Scientist: The target is a bacterial GIY-YIG domain-containing protein, with this sequence: MFYVYVLKSKKDGGLYIGCTNDLKKRIEGHNAGKSSYTKKYIPWQLIYYEAFISKEDAYSREHALKYNAQGLRRLKERLRYTLAQVM

The starting binder is an antibody Fv: VH: QVQLVQSGAEVKKPGASVKVSCKASGYIFLRHPMNWMRQAPGQGLEWMGWIVYINGGTTYADKFQGRVTFTLDTSISTAYMELSRLRSDDTAVYYCARFPEDDDEEEEEDIWGQGTLVTVSS VL: DVVMTQSPLSLPVTLGQPASISCRSSQSLRDLNVLNALHWYLQKPGQSPQLLIYEADNRFSGVPDRFSGSGSGTDFTLKISRVEAEDVGVYYCMQSLLGLATFGQGTKLEIK

Predicted complex (target, then binder):
Amino acid sequence: MFYVYVLKSKKDGGLYIGCTNDLKKRIEGHNAGKSSYTKKYIPWQLIYYEAFISKEDAYSREHALKYNAQGLRRLKERLRYTLAQVM
Amino acid sequence: QVQLVQSGAEVKKPGASVKVSCKASGYIFLRHPMNWMRQAPGQGLEWMGWIVYINGGTTYADKFQGRVTFTLDTSISTAYMELSRLRSDDTAVYYCARFPEDDDEEEEEDIWGQGTLVTVSS
Amino acid sequence: DVVMTQSPLSLPVTLGQPASISCRSSQSLRDLNVLNALHWYLQKPGQSPQLLIYEADNRFSGVPDRFSGSGSGTDFTLKISRVEAEDVGVYYCMQSLLGLATFGQGTKLEIK
């Protein structure tokens, strides 16, 4: 299984989009400071993920969220209750 | 060990087209966009857009929309940029590059081609 | 449209002295791609640009530790603690929010 996932920073509320085949291990790595991209905004909370059998389908979805403002905006609208929570 | 090698310098007349190639060794375009930039003599860098294999994705900067086309030939690991209806102010060095990106699992890479001078003269 | 504004555009510096270059974006670089999508490049005379700093404050492999980056959101700074002769060239900031890139105007660093 390949996962496209969204984290929300408890430090500043920013979002992070990633893609991995081991979601639990990868989230633990982010919160342990193993990524130069995310270590500054620890701690991170998983708020959403999608699962794919195909790596190519997961990469396609990741690309649509990272490189298309409308794609990310539509996802944020689907998550409006999640994003409204004080975390 | 990843390298981007571009085609040689070109001289064109106004109204012609130019096609610049960018061959990647040890790099595939599946997940990571190939970016195109240009730099007119004595001026700054200007982003033209990118192409990626996944989803057949292309994006063109507004200034070049309608005049530039990016293509890929994945069988020979080569990206192409074609600019049409050339004008004298299209004289520039053209670059292909991979920008730093967060891909979650790989170490950061930054790779630029050597540049291709395109001279448009009447 | 994200506009990147560098200052200064010309930076004469005495050898061995510190230098500082500012880059400001017209929108926050944090909000849409979760990270500060801001990078610093040096273009030495006659060469392709080379990466110095990625994601605002991460030094790229092989870059000397006299280079550092800072900032977030809309305001970013590149610092050189002690300028050396090999640091001459044009410095660019670049944003890559949502895969759309914009370069600053460039800052030409010269030894005076």

How does it sit?

Colleague: The structures and binding changes here are all computed, not measured. H: and L: mark the binder's heavy and light chains, each numbered sequentially, and target residues have no prefix.

The first two heavy loops lie against a helical face bearing Y59, H63 and Y67, where H:R31 pairs with E62. The acidic third loop reaches Y16, R26 and Y37. The light chain gathers around L15, Y37 and Y41, with salt bridges to D12 and K40. Each mutant is built on and compared with the best design so far, the template.

Scientist: Is L:L98M tolerated without loss of affinity?

Colleague: Yes, predicted affinity is about unchanged. In the third light loop, leucine touches A69, while the longer methionine also reaches N68 and L72. That wider contact brings no evident benefit, so the template keeps leucine.

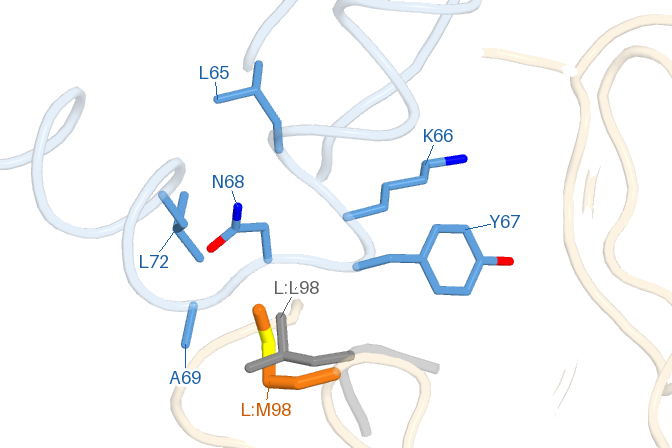
L:L98M is shown near N68, A69 and L72, with the old side chain gray, the new one orange and target residues blue. The close-ups each come from a single predicted structure, whose polar contacts are dashed; only those that persist from model to model count as bonds in the text.

Scientist: Should H:L30I with H:D104P and L:V34P bind worse than the template?

Colleague: Yes, it should bind worse. H:I30 loses Y59, and L:P34 loses L15 and Y16. H:P104 still touches R26 but has no carboxylate to pair with it or hydrogen-bond to Y5. Any of these losses could contribute.

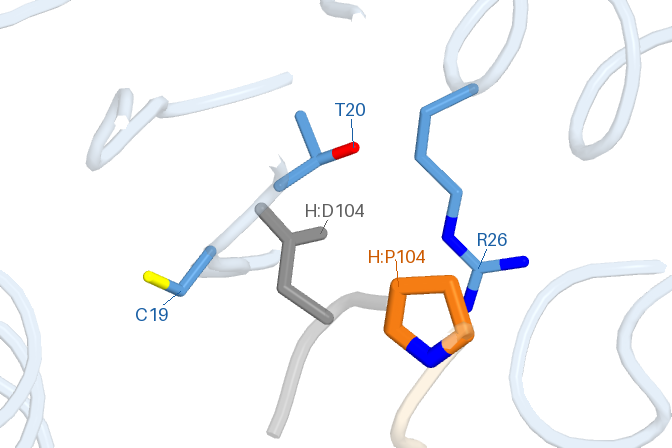
H:D104P is shown near C19, T20 and R26, with the old binder laid onto the new pose.

Scientist: Does H:V52F make the binder stick better?

Colleague: Yes, predicted binding improves, and this becomes the template. Valine in the second heavy loop touches only H63, whereas phenylalanine spans S60 and H63. The ring probably covers the helix better, although H:I54 gives up those contacts and H:N55 loses its hydrogen bond to S60. Elsewhere, H:R31 gains a bond to the C19 backbone.

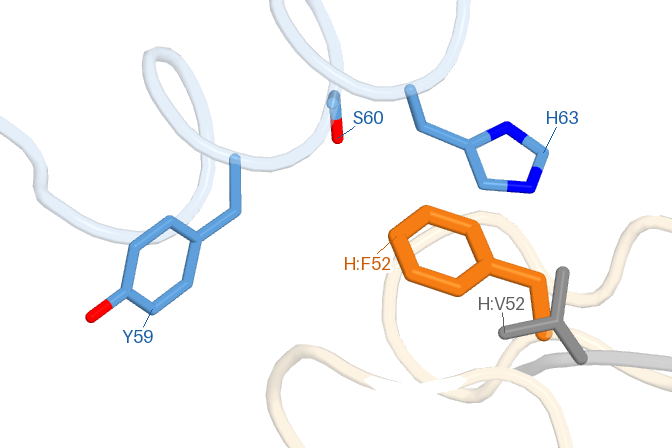
H:V52F is shown beside Y59, S60 and H63.

Scientist: Is H:I54K tolerated?

Colleague: No, predicted affinity falls. Isoleucine rests against E56 and Y59, but lysine finds no lasting partner, even in the acidic E56. This spot seems to suit a branched hydrophobic side chain better than a flexible charged one.

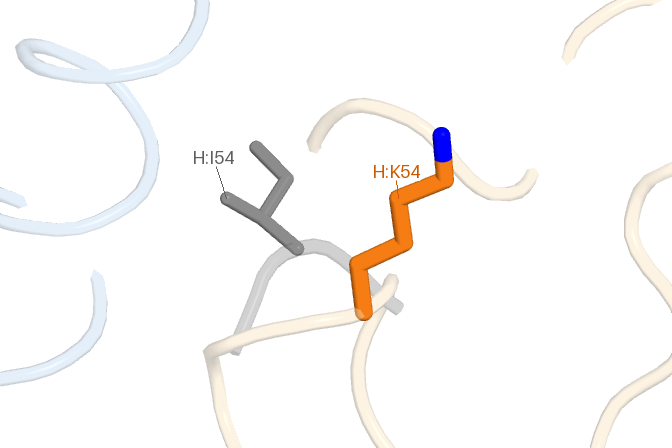
H:I54K is shown with the old binder laid onto the new pose and no target residue close enough to draw.

Scientist: Should the L:R30L mutant bind worse?

Colleague: Yes, weaker binding is expected. This arginine in the first light loop forms a salt bridge with D12. Leucine makes no stable contact, so the missing charge pair is the likely cost.

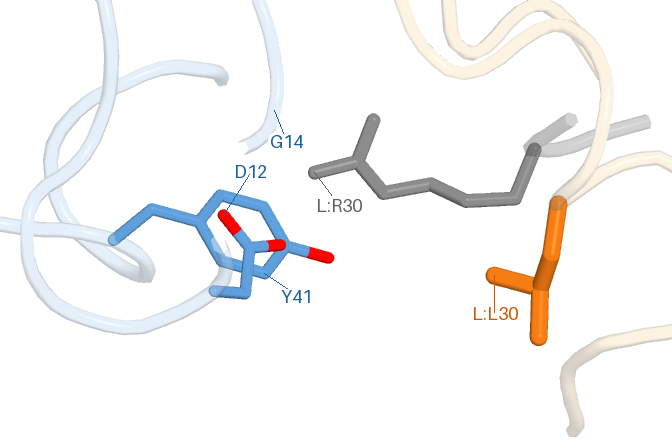
L:R30L is shown with D12, G14 and Y41.

Scientist: Does H:R31V improve binding?

Colleague: No, it makes predicted binding far worse. Valine still touches Y59 but cannot replace the salt bridge to E62 or the hydrogen bond to the C19 backbone. Neighbouring H:L30 also loses Y59. Arginine's long reach and charged tip apparently anchor this loop.

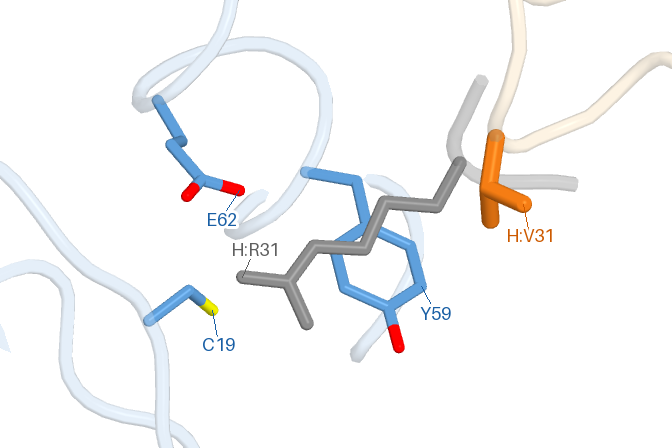
H:R31V is shown with C19, Y59 and E62.

Scientist: Can the binder take H:F52V, H:D102P and L:V34P without losing affinity?

Colleague: No, modelled affinity drops. H:V52 only grazes H63. H:P102 keeps Y37 and gains a backbone bond to K66, but loses aspartate's hydrogen bonds to Y16 and S35 and its pairing with R26. L:P34 trades L15 for Y37. Undoing the helpful phenylalanine plausibly contributes, but the prolines' share is unclear.

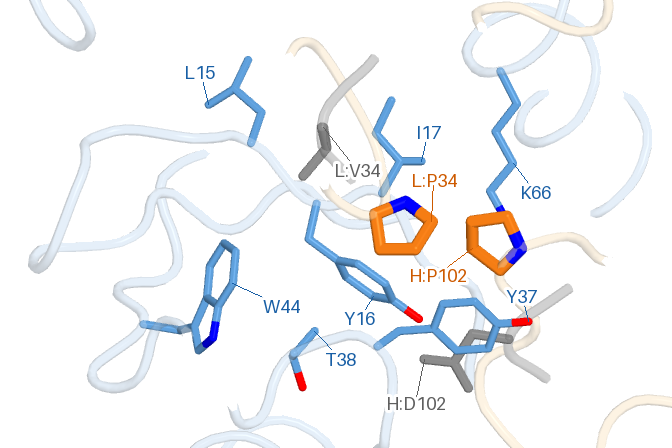
H:D102P and L:V34P are shown with L15, Y16, Y37 and K66.

Scientist: Would you expect H:D104N to weaken binding?

Colleague: No, it should bind about the same. Asparagine loses the salt bridge but stays against R26 and hydrogen-bonds to the C19 backbone, which may compensate. The template keeps aspartate.

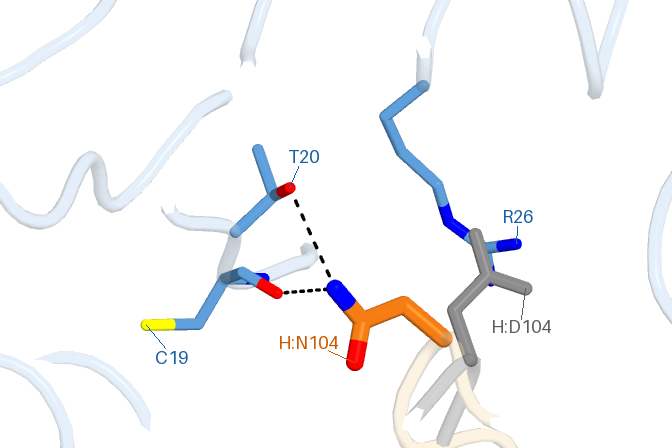
H:D104N is shown near C19, T20 and R26.

Scientist: Do H:L30T, L:L35I and L:L98Y together tighten binding?

Colleague: No, predicted binding is far worse. H:T30 lets go of K55 and Y59, and L:I35 leaves Y41, merely brushing L15 and Y37. L:Y98 adds contact with Y67. H:R31 also loses its bonds to E62 and C19, so indirect damage to that anchor may be part of the cost.

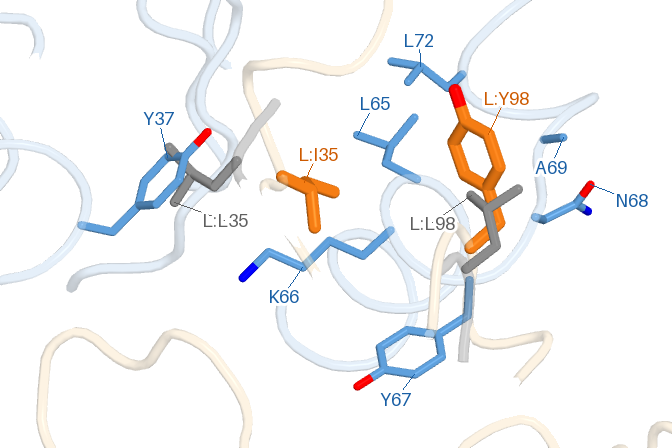
L:L98Y and L:L35I are shown with Y37, Y67 and A69.

Scientist: Is H:D102S with L:V34N and L:L98Y tolerated?

Colleague: No, affinity is predicted to fall. H:S102 holds Y16 through its backbone but loses S35 and R26, and H:D104 parts from R26 too. L:N34 leaves L15 and Y16, while L:Y98 touches A69 just as leucine does. Losing the acidic grip on R26 is one plausible cause.

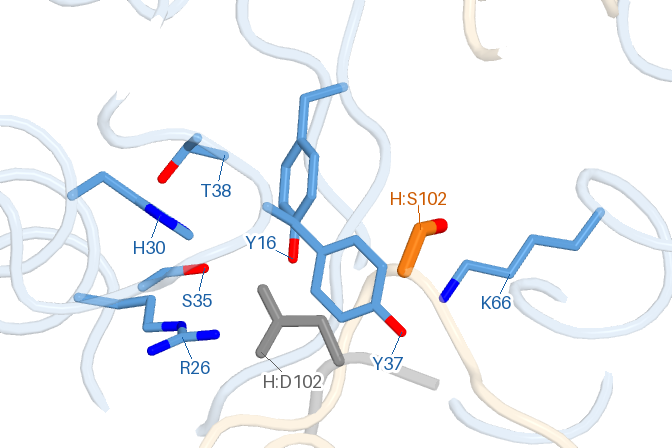
H:D102S is shown with Y16, R26, S35 and Y37.

Scientist: Should H:P33N, H:E105D and L:V34P together bind worse than the template?

Colleague: No, this mutant should bind better, and it becomes the template. H:N33 exchanges proline's contact with Y67 for a hydrogen bond to H63. H:D105 loses only a glancing touch on Y59, and L:P34 moves from L15 and Y16 to Y37. The new bond may help, but H:E101 and H:D102 lose polar contacts, so the gain has no clear explanation. L:V34P also appears in weaker mutants and is never tested alone.

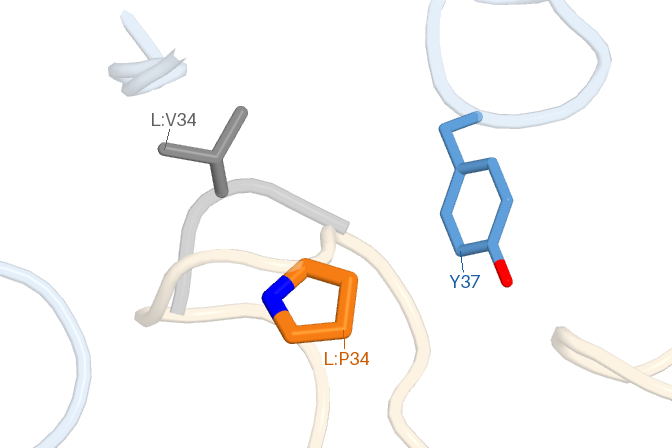
L:V34P is shown beside Y37, with the old binder laid onto the new pose.

Scientist: Does H:D104E with L:L32Y and L:L35F make it stick better?

Colleague: Yes, computed binding improves, and all three changes enter the template. The longer H:E104 keeps the R26 salt bridge, lies against Y16 and G18, and hydrogen-bonds to Y5 and the C19 backbone, though it nears the like-charged E62.

Where L:L32 has no regular partner, tyrosine nestles against L15, I17, K66 and L72, and its backbone bonds to that of L15. L:F35 keeps Y41 and trades W44 for Y16, Y37 and T38. The rings seem to fill space that the leucines leave open, but no single change can take the credit.

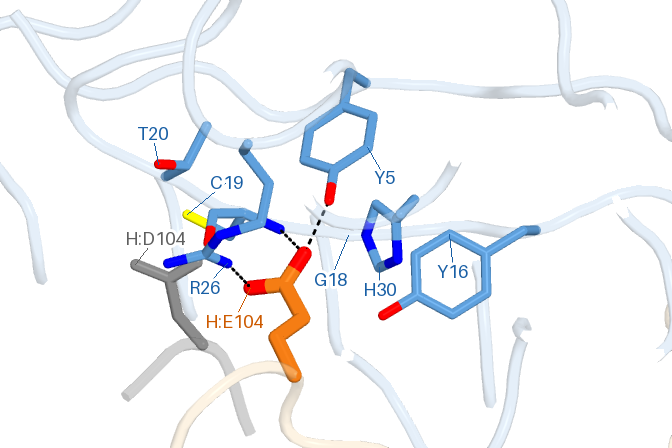
H:D104E is shown with Y5, Y16, C19 and R26, with the old binder laid onto the new pose.

Scientist: Does affinity survive H:I54A, L:N36Y and L:N58D?

Colleague: No, the predicted loss is large. The small H:A54 gives up E56 and Y59. L:Y36 only skims Y41, while nearby L:Y32 and L:P34 lose some packing. L:D58 gains a salt bridge to K39, which apparently cannot offset the poorer fit in both chains.

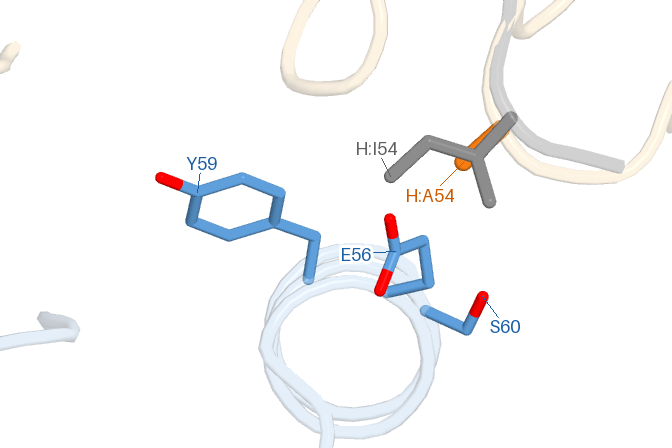
H:I54A is shown with E56, Y59 and S60.

Scientist: Should H:D102G with L:R30M and L:L98F bind worse?

Colleague: Yes, it should be weaker than the template. H:G102 is left with a backbone bond to Y37, losing Y16 and K66. L:M30 loses the D12 salt bridge, as leucine does there. Those losses probably outweigh the fuller contact of L:F98 with Y67 and A69.

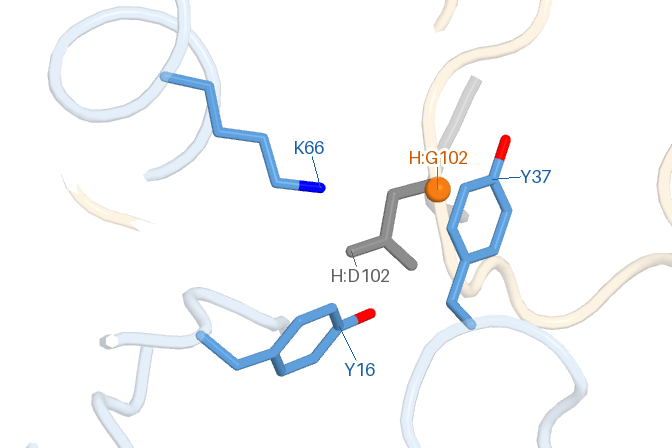
H:D102G is shown with Y16, Y37 and K66.

Scientist: Do H:D102I, H:E104D and H:E108R strengthen binding?

Colleague: No, modelled binding worsens. H:I102 preserves the packing but cannot hydrogen-bond to Y16 as aspartate does. H:D104 bonds to Y16 and keeps Y5 and R26, yet no longer reaches G18 or C19. H:R108 adds a bond to S36. The loop's reduced negative charge may matter, though the contacts do not settle it.

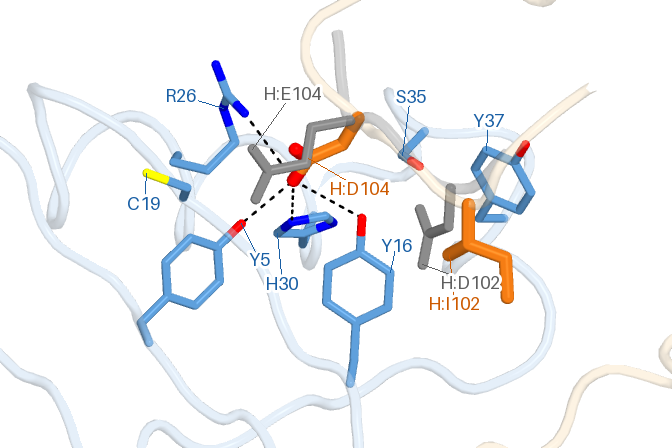
H:E104D and H:D102I are shown with Y5, Y16, R26 and Y37.

Scientist: Are H:E101W, L:F35Y and L:E55Y tolerated together?

Colleague: No, predicted affinity declines. H:W101 adds contact with E62, K66 and Y67, and L:Y55 stays against Y37. However, L:Y35 retains only Y41, and hydrogen bonds from H:D102 to Y16 and H:E104 to C19 disappear. The added bulk may disturb the fit around Y16.

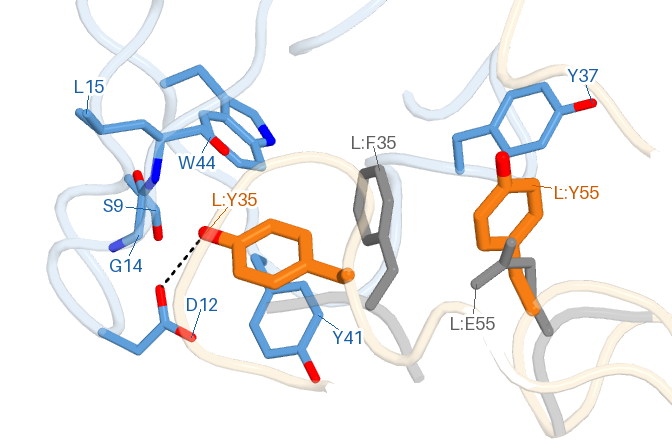
L:F35Y and L:E55Y are shown with L15, Y37, Y41 and W44.

Scientist: Should L:F35D bind worse than the template?

Colleague: Yes, it should bind worse. Aspartate pairs with K40 but abandons Y16, Y37, T38 and Y41, and neighbouring loop contacts shift. A salt bridge seems a poor substitute for a ring seated among these tyrosines.

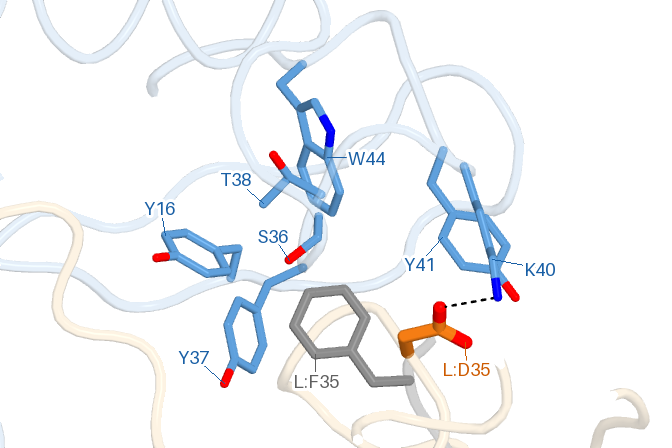
L:F35D is shown with Y16, Y37, K40 and Y41.

Scientist: Which design comes out best overall?

Colleague: The template carrying H:P33N, H:V52F, H:D104E, H:E105D, L:L32Y, L:V34P and L:L35F. It is predicted to bind far better than the start, with a confidently modelled interface. Its sequence is: VH: QVQLVQSGAEVKKPGASVKVSCKASGYIFLRHNMNWMRQAPGQGLEWMGWIFYINGGTTYADKFQGRVTFTLDTSISTAYMELSRLRSDDTAVYYCARFPEDDEDEEEEDIWGQGTLVTVSS VL: DVVMTQSPLSLPVTLGQPASISCRSSQSLRDYNPFNALHWYLQKPGQSPQLLIYEADNRFSGVPDRFSGSGSGTDFTLKISRVEAEDVGVYYCMQSLLGLATFGQGTKLEIK

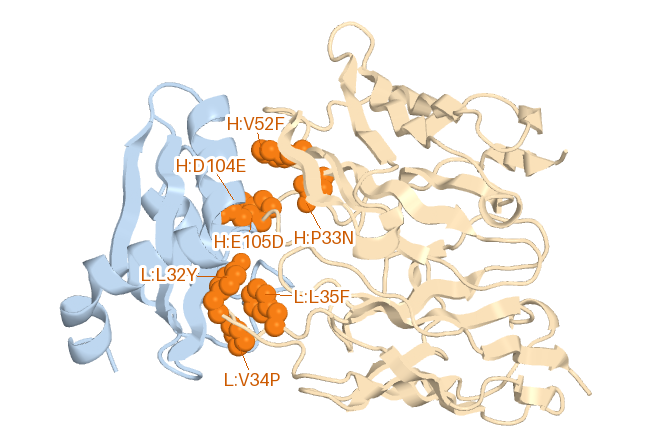
The whole final complex is shown with the target pale blue, the binder pale orange and side chains that differ from the start as orange spheres.

Scientist: What does this target want from a binder?

Colleague: The single changes give the firmest guidance. The predictions favor arginine at H:31 for E62 and the C19 backbone, and at L:30 for D12. They favor phenylalanine at H:52 and isoleucine at H:54 along the helix, and phenylalanine at L:35 among Y16, Y37 and Y41.

Less certainly, since the evidence comes from combined changes, they favor aspartate at H:102 for Y16, glutamate at H:104 for Y5, C19 and R26, tyrosine at L:32 against L15 and I17, and asparagine at H:33 for H63.

They argue against replacing either arginine with a hydrophobic residue, putting charge into the packing sites at H:54 and L:35, or stripping the carboxylate from H:102. Extra bulk at L:98 shows no predicted benefit, and a new contact appears worthwhile mainly when the existing anchors stay in place.